Designing a minibinder against peptide deformylase

The target is peptide deformylase from an unclassified Chloroflexota bacterium.

Target sequence: MAIRQIGDPVLHAPAKRPTLPKAELEALVARMFASMVAAQGIGIAAPQVGVALRIAIMDVDEAGIVAIDPRIEWTSDELEDTSEGCLSVRGFYGMLQRPAAARLVALDLNARRFTLEGDELGAQCMLHETDHLSGTLYVQHLRSREDLRSVDPDETEEVTA

Starting binder sequence: DDADRIEELLEDDDDLEDDDEEQARLFLIALRLFLKARRRSKNKAKFKGLYKAFKDAAIAYLKGDPEAFRDAMRAFLKAYREQ

In silico complex, binder last:
């Protein structure tokens, strides 16, 4: 299953709140899990599989969290330097700053509300994936062009997505 | 029970080979079991083992290899029942 790449319109526009029946949401989430795992990502957003819906999976610490219509509720004032890759910006990673901690509110597949809090890679993943749902890629947060780096073909790094 | 459903469907070799719809159905049931286990998990190490088995099934599902998918789904069921 092909991950959509930078330049594809679906990645550059806001996604919509899902209104699909539960069975269709589950089928989509199954596709998203499969795509994320095959690409060795620790997160994925529905636009990356060509679907303009506000759905994300966040898998930091092997959590396998499915978030429907996630929204960032809070971020810390403290910032930290991050190194981010994205399944939709193949062959590159970027050096940028993100809030050091964040809180996210979402629905699960049973339409039950939950809150997720995190720091370090957890906060980075939440912010990265919710950016996708607003049509934003991490390259738009870079402070300079020199902060975008090519991935060495001999290196293997986990990709936030 | 969904775990018993997966086991029954895996025993029928003819239904699984070259049947994308049946593999998709099985993987969807596995997703439901995985999410149920995540909500109920009391043992982090066992849950990580289950999720690894789920990830292996996801890879086999995408490759469309019926034998690898069957093996991965059996491993998933074993891990799920040990929860």
């Amino acid at each position: 299953m092909a991950i959509r790449q930078i330049g594809d319109p679906v990645l550059h526009a806001p996604a919509k709140r899902p209104t699909l029946p539960k069975a269709e949401l589950e089928a989509l989430v199954a596709r998203m899990f499969a795509s994320m795992v095959a690409a060795q990502g620790i997160g994925i957003a529905a636009p990356q599989v060509g679907v303009a819906l506000r759905i994300a999976i966040m898998d930091v610490d092997e959590a396998g969290i499915v978030a429907i219509d996630p929204r960032i509720e809070w971020t810390s004032d403290e910032l930290e330097d991050t190194s981010e890759g994205c399944l939709s910006v193949r062959g590159f990673y970027g050096m940028l700053q993100r809030p050091a901690a964040a809180r996210l509110v979402a629905l699960d597949l049973n339409a039950r509300r939950f809150t997720l809090e995190g720091d370090e890679l957890g906060a980075q993943c939440m912010l990265h994936e919710t950016d996708h749902l607003s049509g934003t890629l991490y390259v738009q947060h870079l402070r300079s062009r020199e902060d975008l780096r090519s991935v060495d073909p001999d290196e293997t790094e986990e990709v936030t997505a | 029970d969904d775990a018993d459903r997966i086991e029954e469907l895996l025993e029928d070799d003819d239904d699984l080979e070259d049947d994308d719809e049946e593999q998709a159905r099985l993987f969807l049931i596995a997703l439901r079991l995985f999410l149920k286990a995540r909500r109920r998990s009391k043992n982090k190490a066992k849950f990580k083992g289950l999720y690894k088995a789920f990830k292996d099934a996801a890879i086999a599902y995408l490759k469309g290899d019926p034998e690898a998918f069957r093996d991965a789904m059996r491993a998933f069921l074993k891990a799920y029942r040990e929860q």

Every structure and binding effect described here comes from prediction, not measurement.

Round 1. The starting binder is the first working design. F47W enlarges its Phe47, which only grazes target Glu62 and Ala63. In terms of binding, is this an improvement or a regression? Prediction: a regression. The variant has no reliable bound pose. So light a contact explains little, though the larger ring may disturb the binder's own packing.

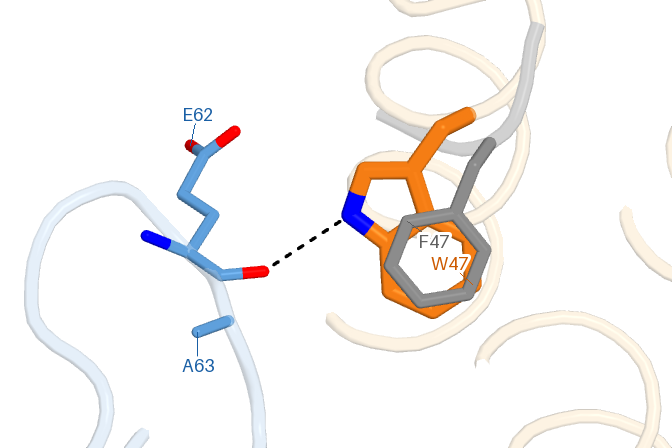
F47W near target Glu62 and Ala63, with the old side chain gray, the new one orange and target residues blue. Dashes in these pictures mark polar contacts in a single prediction; some don't hold up in repeat predictions, and the text doesn't count them.

Round 2. Binder Tyr51 lies against target Phe33, Asp59, Glu62 and Gly64 and hydrogen-bonds to Asp59, while binder Ala58 touches target Ala34. Is Y51H with A58R an upgrade for binding? Prediction: no, a downgrade. The complex becomes uncertain. Histidine may fall short of the tyrosine's partners, or arginine may crowd the small alanine site.

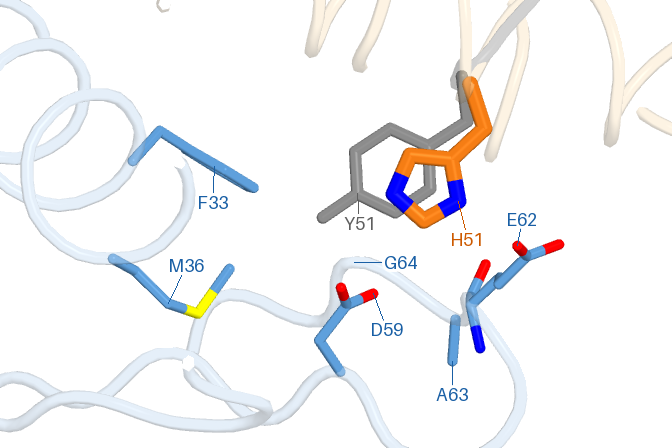
Y51H, superimposed on the earlier pose, with target Phe33, Asp59, Glu62 and Gly64.

Round 3. L28I alters a binder leucine resting on target Glu26. R38Y replaces a binder arginine that hydrogen-bonds to the backbone of target Gly64 and touches Gly64 and Ile65. If built, would this variant beat the working design at binding? Prediction: probably not; it would fall short. No dependable pose emerges. A rigid ring may not reproduce arginine's backbone bond, and isoleucine suits helices less well than leucine.

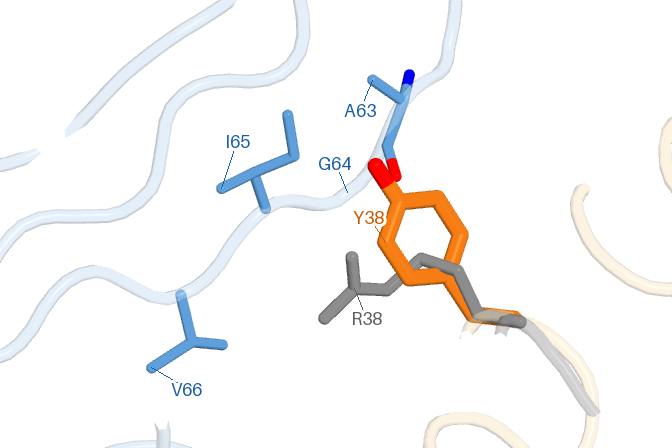
R38Y, superimposed on the earlier pose, with target Ala63, Gly64, Ile65 and Val66.

Round 4. R38V and Y51N change the binder residues that hydrogen-bond to target Gly64 and Asp59, respectively. Would they be expected to raise or lower binding? Prediction: lower it, most likely. The binder's placement becomes doubtful. Both replacements are shorter, and valine's side chain cannot hydrogen-bond, so either could loosen the hold on this target loop.

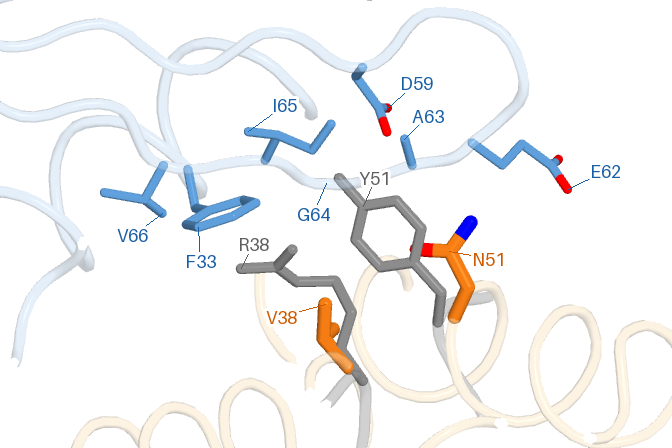
Y51N and R38V, superimposed on the earlier pose, with target Phe33, Asp59, Gly64 and Ile65.

Round 5. A24E puts a charge on the binder's third helix, where Ala24 has no steady target contact. Does it make the binder weaker? Prediction: no, stronger, and A24E enters the working design. Glu24 has no steady partner either, and binder Leu28 loses its contact with target Glu26. The contacts do not explain the gain.

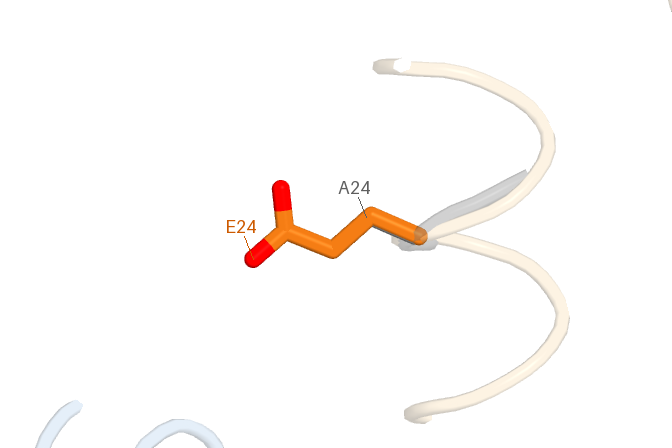
A24E, with no target residue close enough to be drawn.

Round 6. Binder Arg32 lies against target Glu26 and forms a salt bridge with it, while binder Lys48 brushes target Asp61 and Glu62. With R32N and K48T, how does binding compare with the working design? Prediction: it is weaker. No pose can be trusted. Short, neutral asparagine cannot keep the salt bridge, a plausible cause, although the two mutations are not separated.

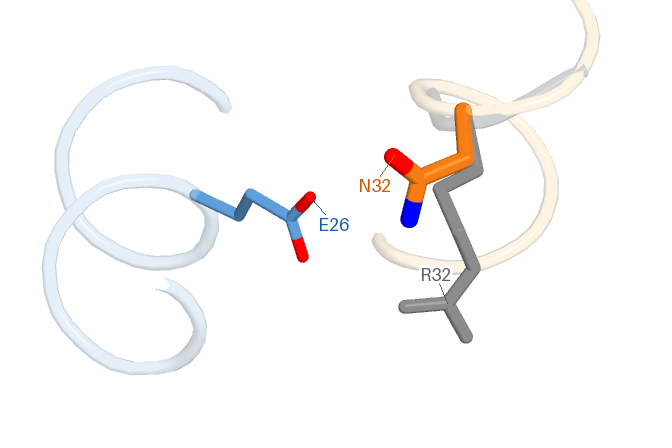
R32N beside target Glu26.

Round 7. A58W replaces the alanine in the binder's fourth helix that sits against target Ala34. For binding, is this an improvement or a regression? Prediction: a large regression. The variant finds no convincing pose. Two alanines in contact imply closely spaced helices, and a tryptophan probably has no room between them.

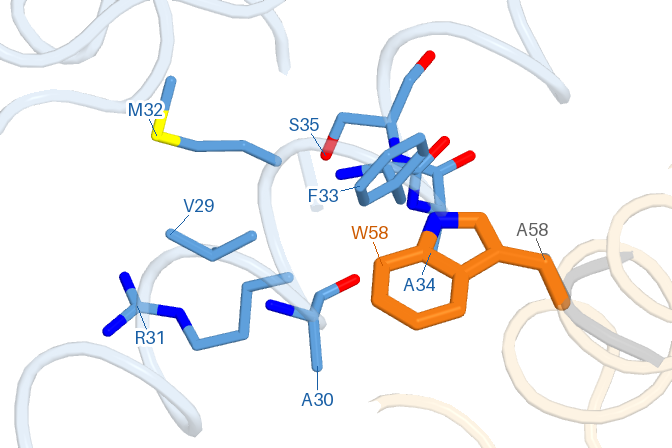
A58W, superimposed on the earlier pose, with target residues Val29 through Ser35.

Round 8. K48E reverses the charge of the binder lysine skimming target Asp61 and Glu62. L62K replaces a binder leucine in faint contact with target Met1, Ala34 and Ala38. Is the pair an upgrade for binding? Prediction: yes, and both mutations are carried forward. Binder Lys62 hydrogen-bonds to the backbone of target Met1 and leans on Ala38, while binder Glu48 has no steady partner. Binder Lys55 gains a salt bridge with target Asp59, and several packing contacts shift, with binder Phe34 leaving target Phe33. The new polar bonds may account for the gain.

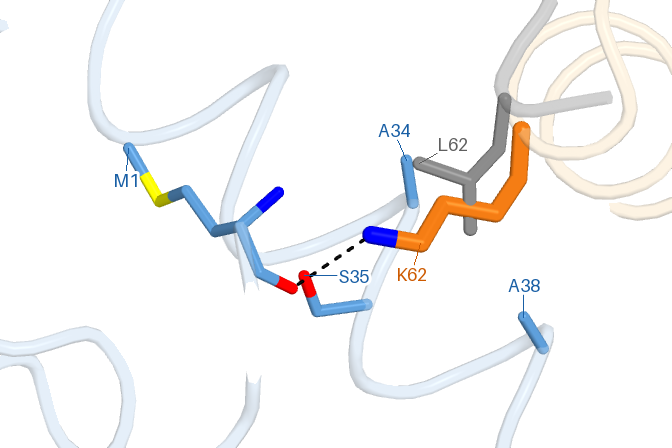
L62K with target Met1, Ala34, Ser35 and Ala38.

Round 9. L31M alters the binder leucine nestled among target Glu26, Val29, Ala30 and Phe33, and E48R replaces a binder glutamate with no steady contact. If built, would this variant outbind the working design? Prediction: most likely, yes, so both mutations stay. Binder Met31 keeps the same neighbors, and Arg48 just reaches target Asp61 and Glu62. Binder Phe27 gains target Ala34, binder Phe34 regains target Phe33, and binder Tyr51 trades target Ala63 for Glu62. Flexible methionine may let the helix settle better, or arginine may suit the acidic loop.

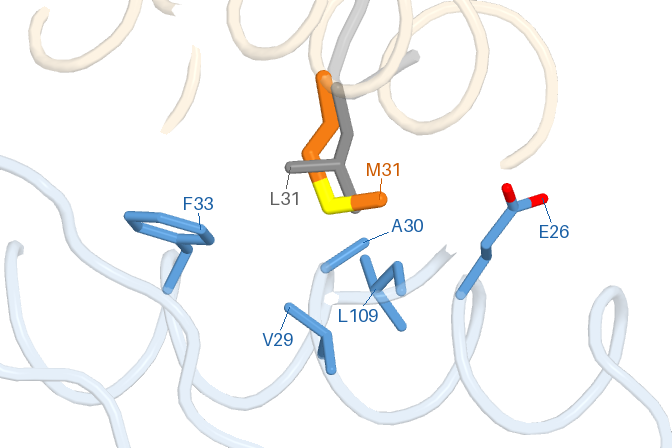
L31M with target Glu26, Val29, Ala30, Phe33 and Leu109.

Round 10. Binder Glu24 now grazes target Arg31, and binder Lys55 rests on target Val37 while forming salt bridges with Asp59 and Glu62. Should E24D with K55R raise or lower binding? Prediction: lower it sharply. The bound arrangement becomes unreliable even though both charges are preserved. Arginine's broad tip may not fit where lysine does, and aspartate is shorter than glutamate and less favorable in a helix.

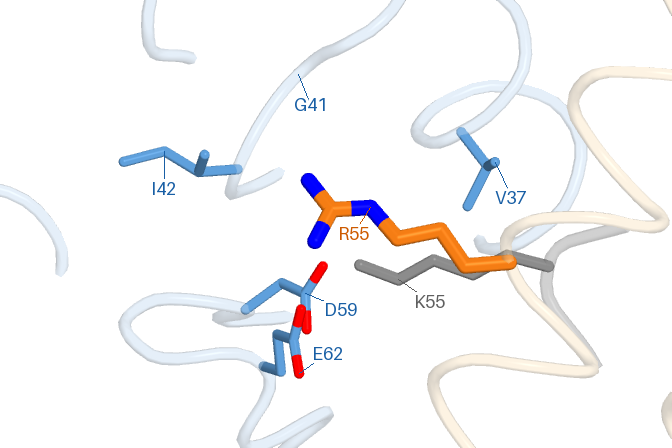
K55R with target Val37, Asp59 and Glu62.

Round 11. E24W puts a large ring in place of the binder glutamate that lightly touches target Arg31. Does it weaken binding? Prediction: no, binding is about the same, and the working design keeps Glu24. Binder Trp24 lies against target Ala30 and Arg31, but binder Tyr61 loses target Ala34. The added packing may only offset that loss and the missing charge.

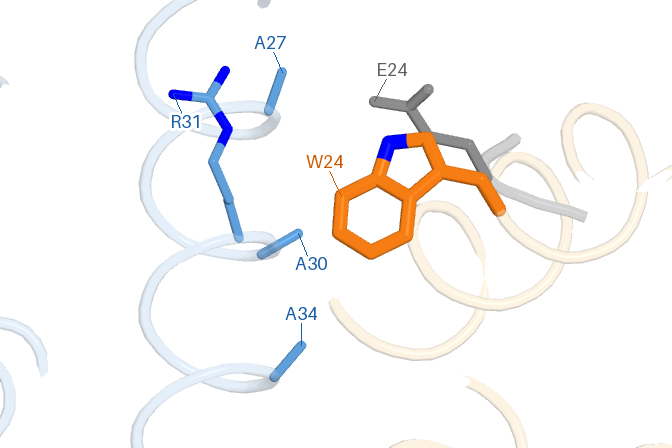
E24W with target Ala27, Ala30, Arg31 and Ala34.

Round 12. Binder Arg38 now hydrogen-bonds to the backbone of target Ala63 and touches Ile65, while binder Tyr61 covers target Ala34. How does a variant with R38M and Y61M bind compared with the working design? Prediction: far more weakly. Its pose is unresolved. Methionine offers neither arginine's hydrogen-bond donors nor tyrosine's flat face, and either loss could matter.

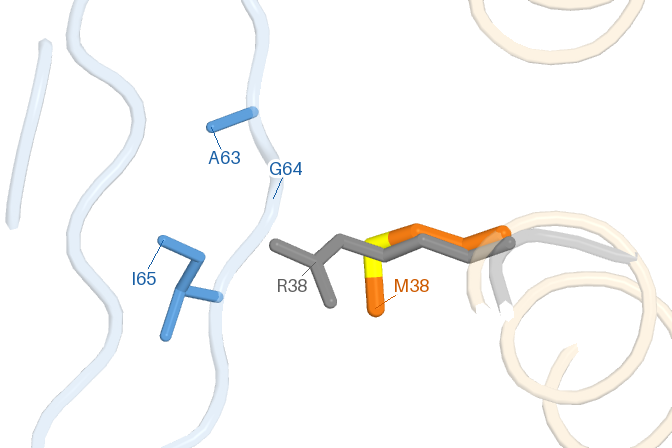
R38M, superimposed on the earlier pose, with target Ala63, Gly64 and Ile65.

Round 13. F54A and Y61H change two rings on the binder's fourth helix, Phe54 against target Phe33 and Tyr61 against target Ala34. For binding, is this an improvement or a regression? Prediction: a severe regression. No credible pose remains. Alanine probably leaves a gap beside the target's phenylalanine, and the smaller, more polar histidine may add to the cost.

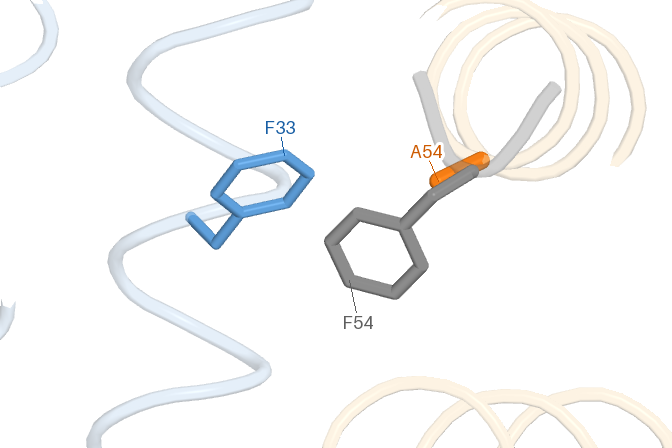
F54A beside target Phe33.

Round 14. F34P replaces another binder ring touching target Phe33, and R38Q replaces the binder arginine bonded to the backbone of target Ala63. Is this an upgrade for binding? Prediction: no, a steep downgrade. The binder cannot be placed with confidence. Proline removes the aromatic contact and probably distorts the third helix, so the result says little about glutamine alone.

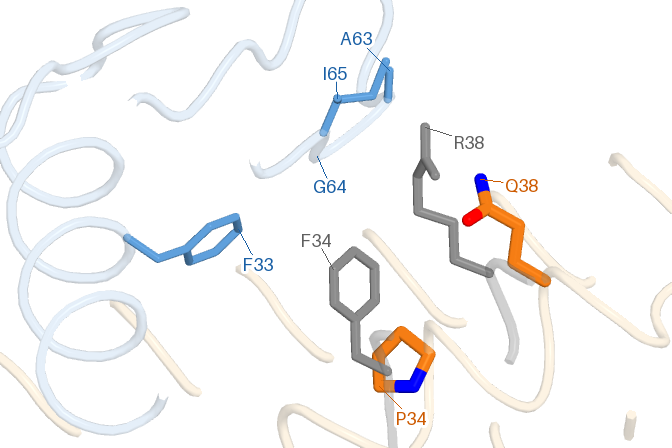
R38Q and F34P with target Phe33, Ala63, Gly64 and Ile65.

Round 15. I59L changes a binder isoleucine touching target Val37, and K62E reverses the charge of the binder lysine lying on target Ala34 and Ala38. If built, would this variant beat the working design at binding? Prediction: most likely, yes, and both mutations are kept. Binder Leu59 contacts target Ala38 instead. Binder Glu62 holds both alanines and hydrogen-bonds to the backbone of target Met1, as lysine did in round 8. Leucine's helix preference or that renewed bond may help.

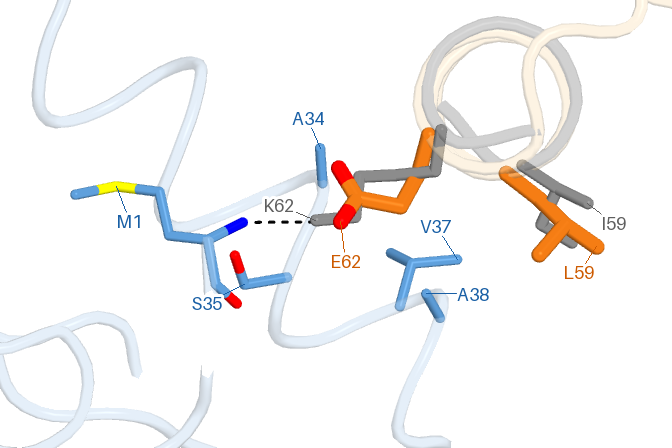
K62E and I59L with target Met1, Ala34, Val37 and Ala38.

Round 16. E11A changes a glutamate in the binder's first helix that has no steady target contact, and L28F enlarges the binder leucine on target Glu26. Should the pair raise or lower binding? Prediction: neither, and the working design stands. Binder Ala11 also lacks a steady partner, while Phe28 lies on target Ala27 and Ala30. This looks like one packing contact exchanged for another of similar value.

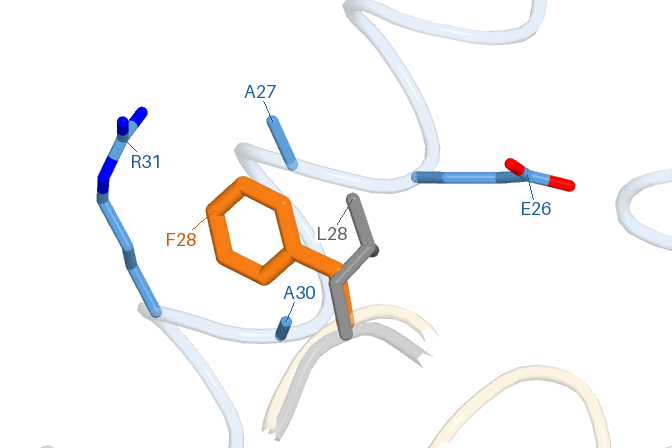
L28F with target Glu26, Ala27, Ala30 and Arg31.

Round 17. L28F again replaces the binder leucine on target Glu26, now alongside Y61V, which shrinks the binder tyrosine on target Ala34. Does this weaken binding? Prediction: yes, so neither mutation is kept. Binder Phe28 makes the same contacts as in round 16, but Val61 has no steady hold on the target. Since L28F appears tolerable in that round, losing the tyrosine is the likelier cause.

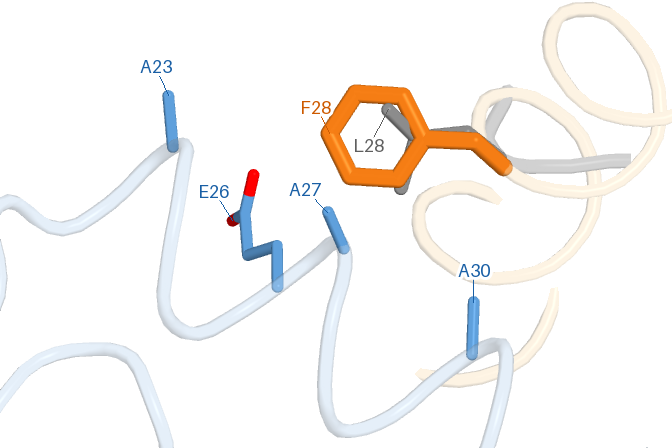
L28F with target Ala23, Glu26, Ala27 and Ala30.

The best design overall comes from round 15 and differs from the start by A24E, L31M, K48R, I59L and L62E. It has a confidently modelled interface and is predicted to bind far better than the starting binder.

Final binder sequence: DDADRIEELLEDDDDLEDDDEEQERLFLIAMRLFLKARRRSKNKAKFRGLYKAFKDAALAYEKGDPEAFRDAMRAFLKAYREQ

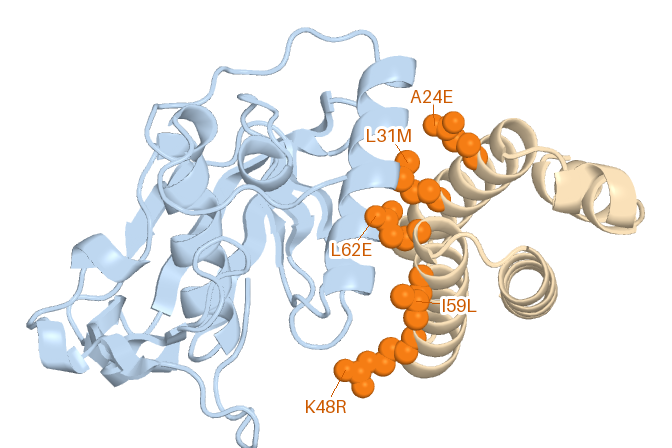
The final complex, with the target pale blue, the binder pale orange and side chains that differ from the start as orange spheres.

The predictions favor a binder whose third and fourth helices cover the target helix from Glu26 to Ala38 with nonpolar side chains. Binder Met31, Phe34, Tyr51 and Phe54 surround target Phe33, while binder Phe27, Tyr61 and Leu59 cover target Ala30, Ala34 and Ala38. Binder position 58, against target Ala34 and Val37, appears to need a small residue.

Around this center, the predictions favor long polar side chains. Binder Arg32 pairs with target Glu26, and binder Glu24 ends up in a salt bridge with target Arg31. Binder Lys55 pairs with target Asp59 and Glu62, and binder Tyr51 hydrogen-bonds to that same aspartate. Binder Arg38 and Glu62 bond to the target backbone at Gly64 and Met1, respectively. Binder positions 24 and 28 seem able to take rings without clear benefit, and both charges appear in improved designs at binder positions 48 and 62.

The clearest mutations to avoid are tryptophans at binder positions 47 and 58, each predicted to weaken binding on its own. The predictions also discourage proline in the third helix, shrinking the binder's rings at 34, 51, 54 and 61, and replacing its Arg32, Arg38 or Lys55, though all of that evidence comes from paired mutations.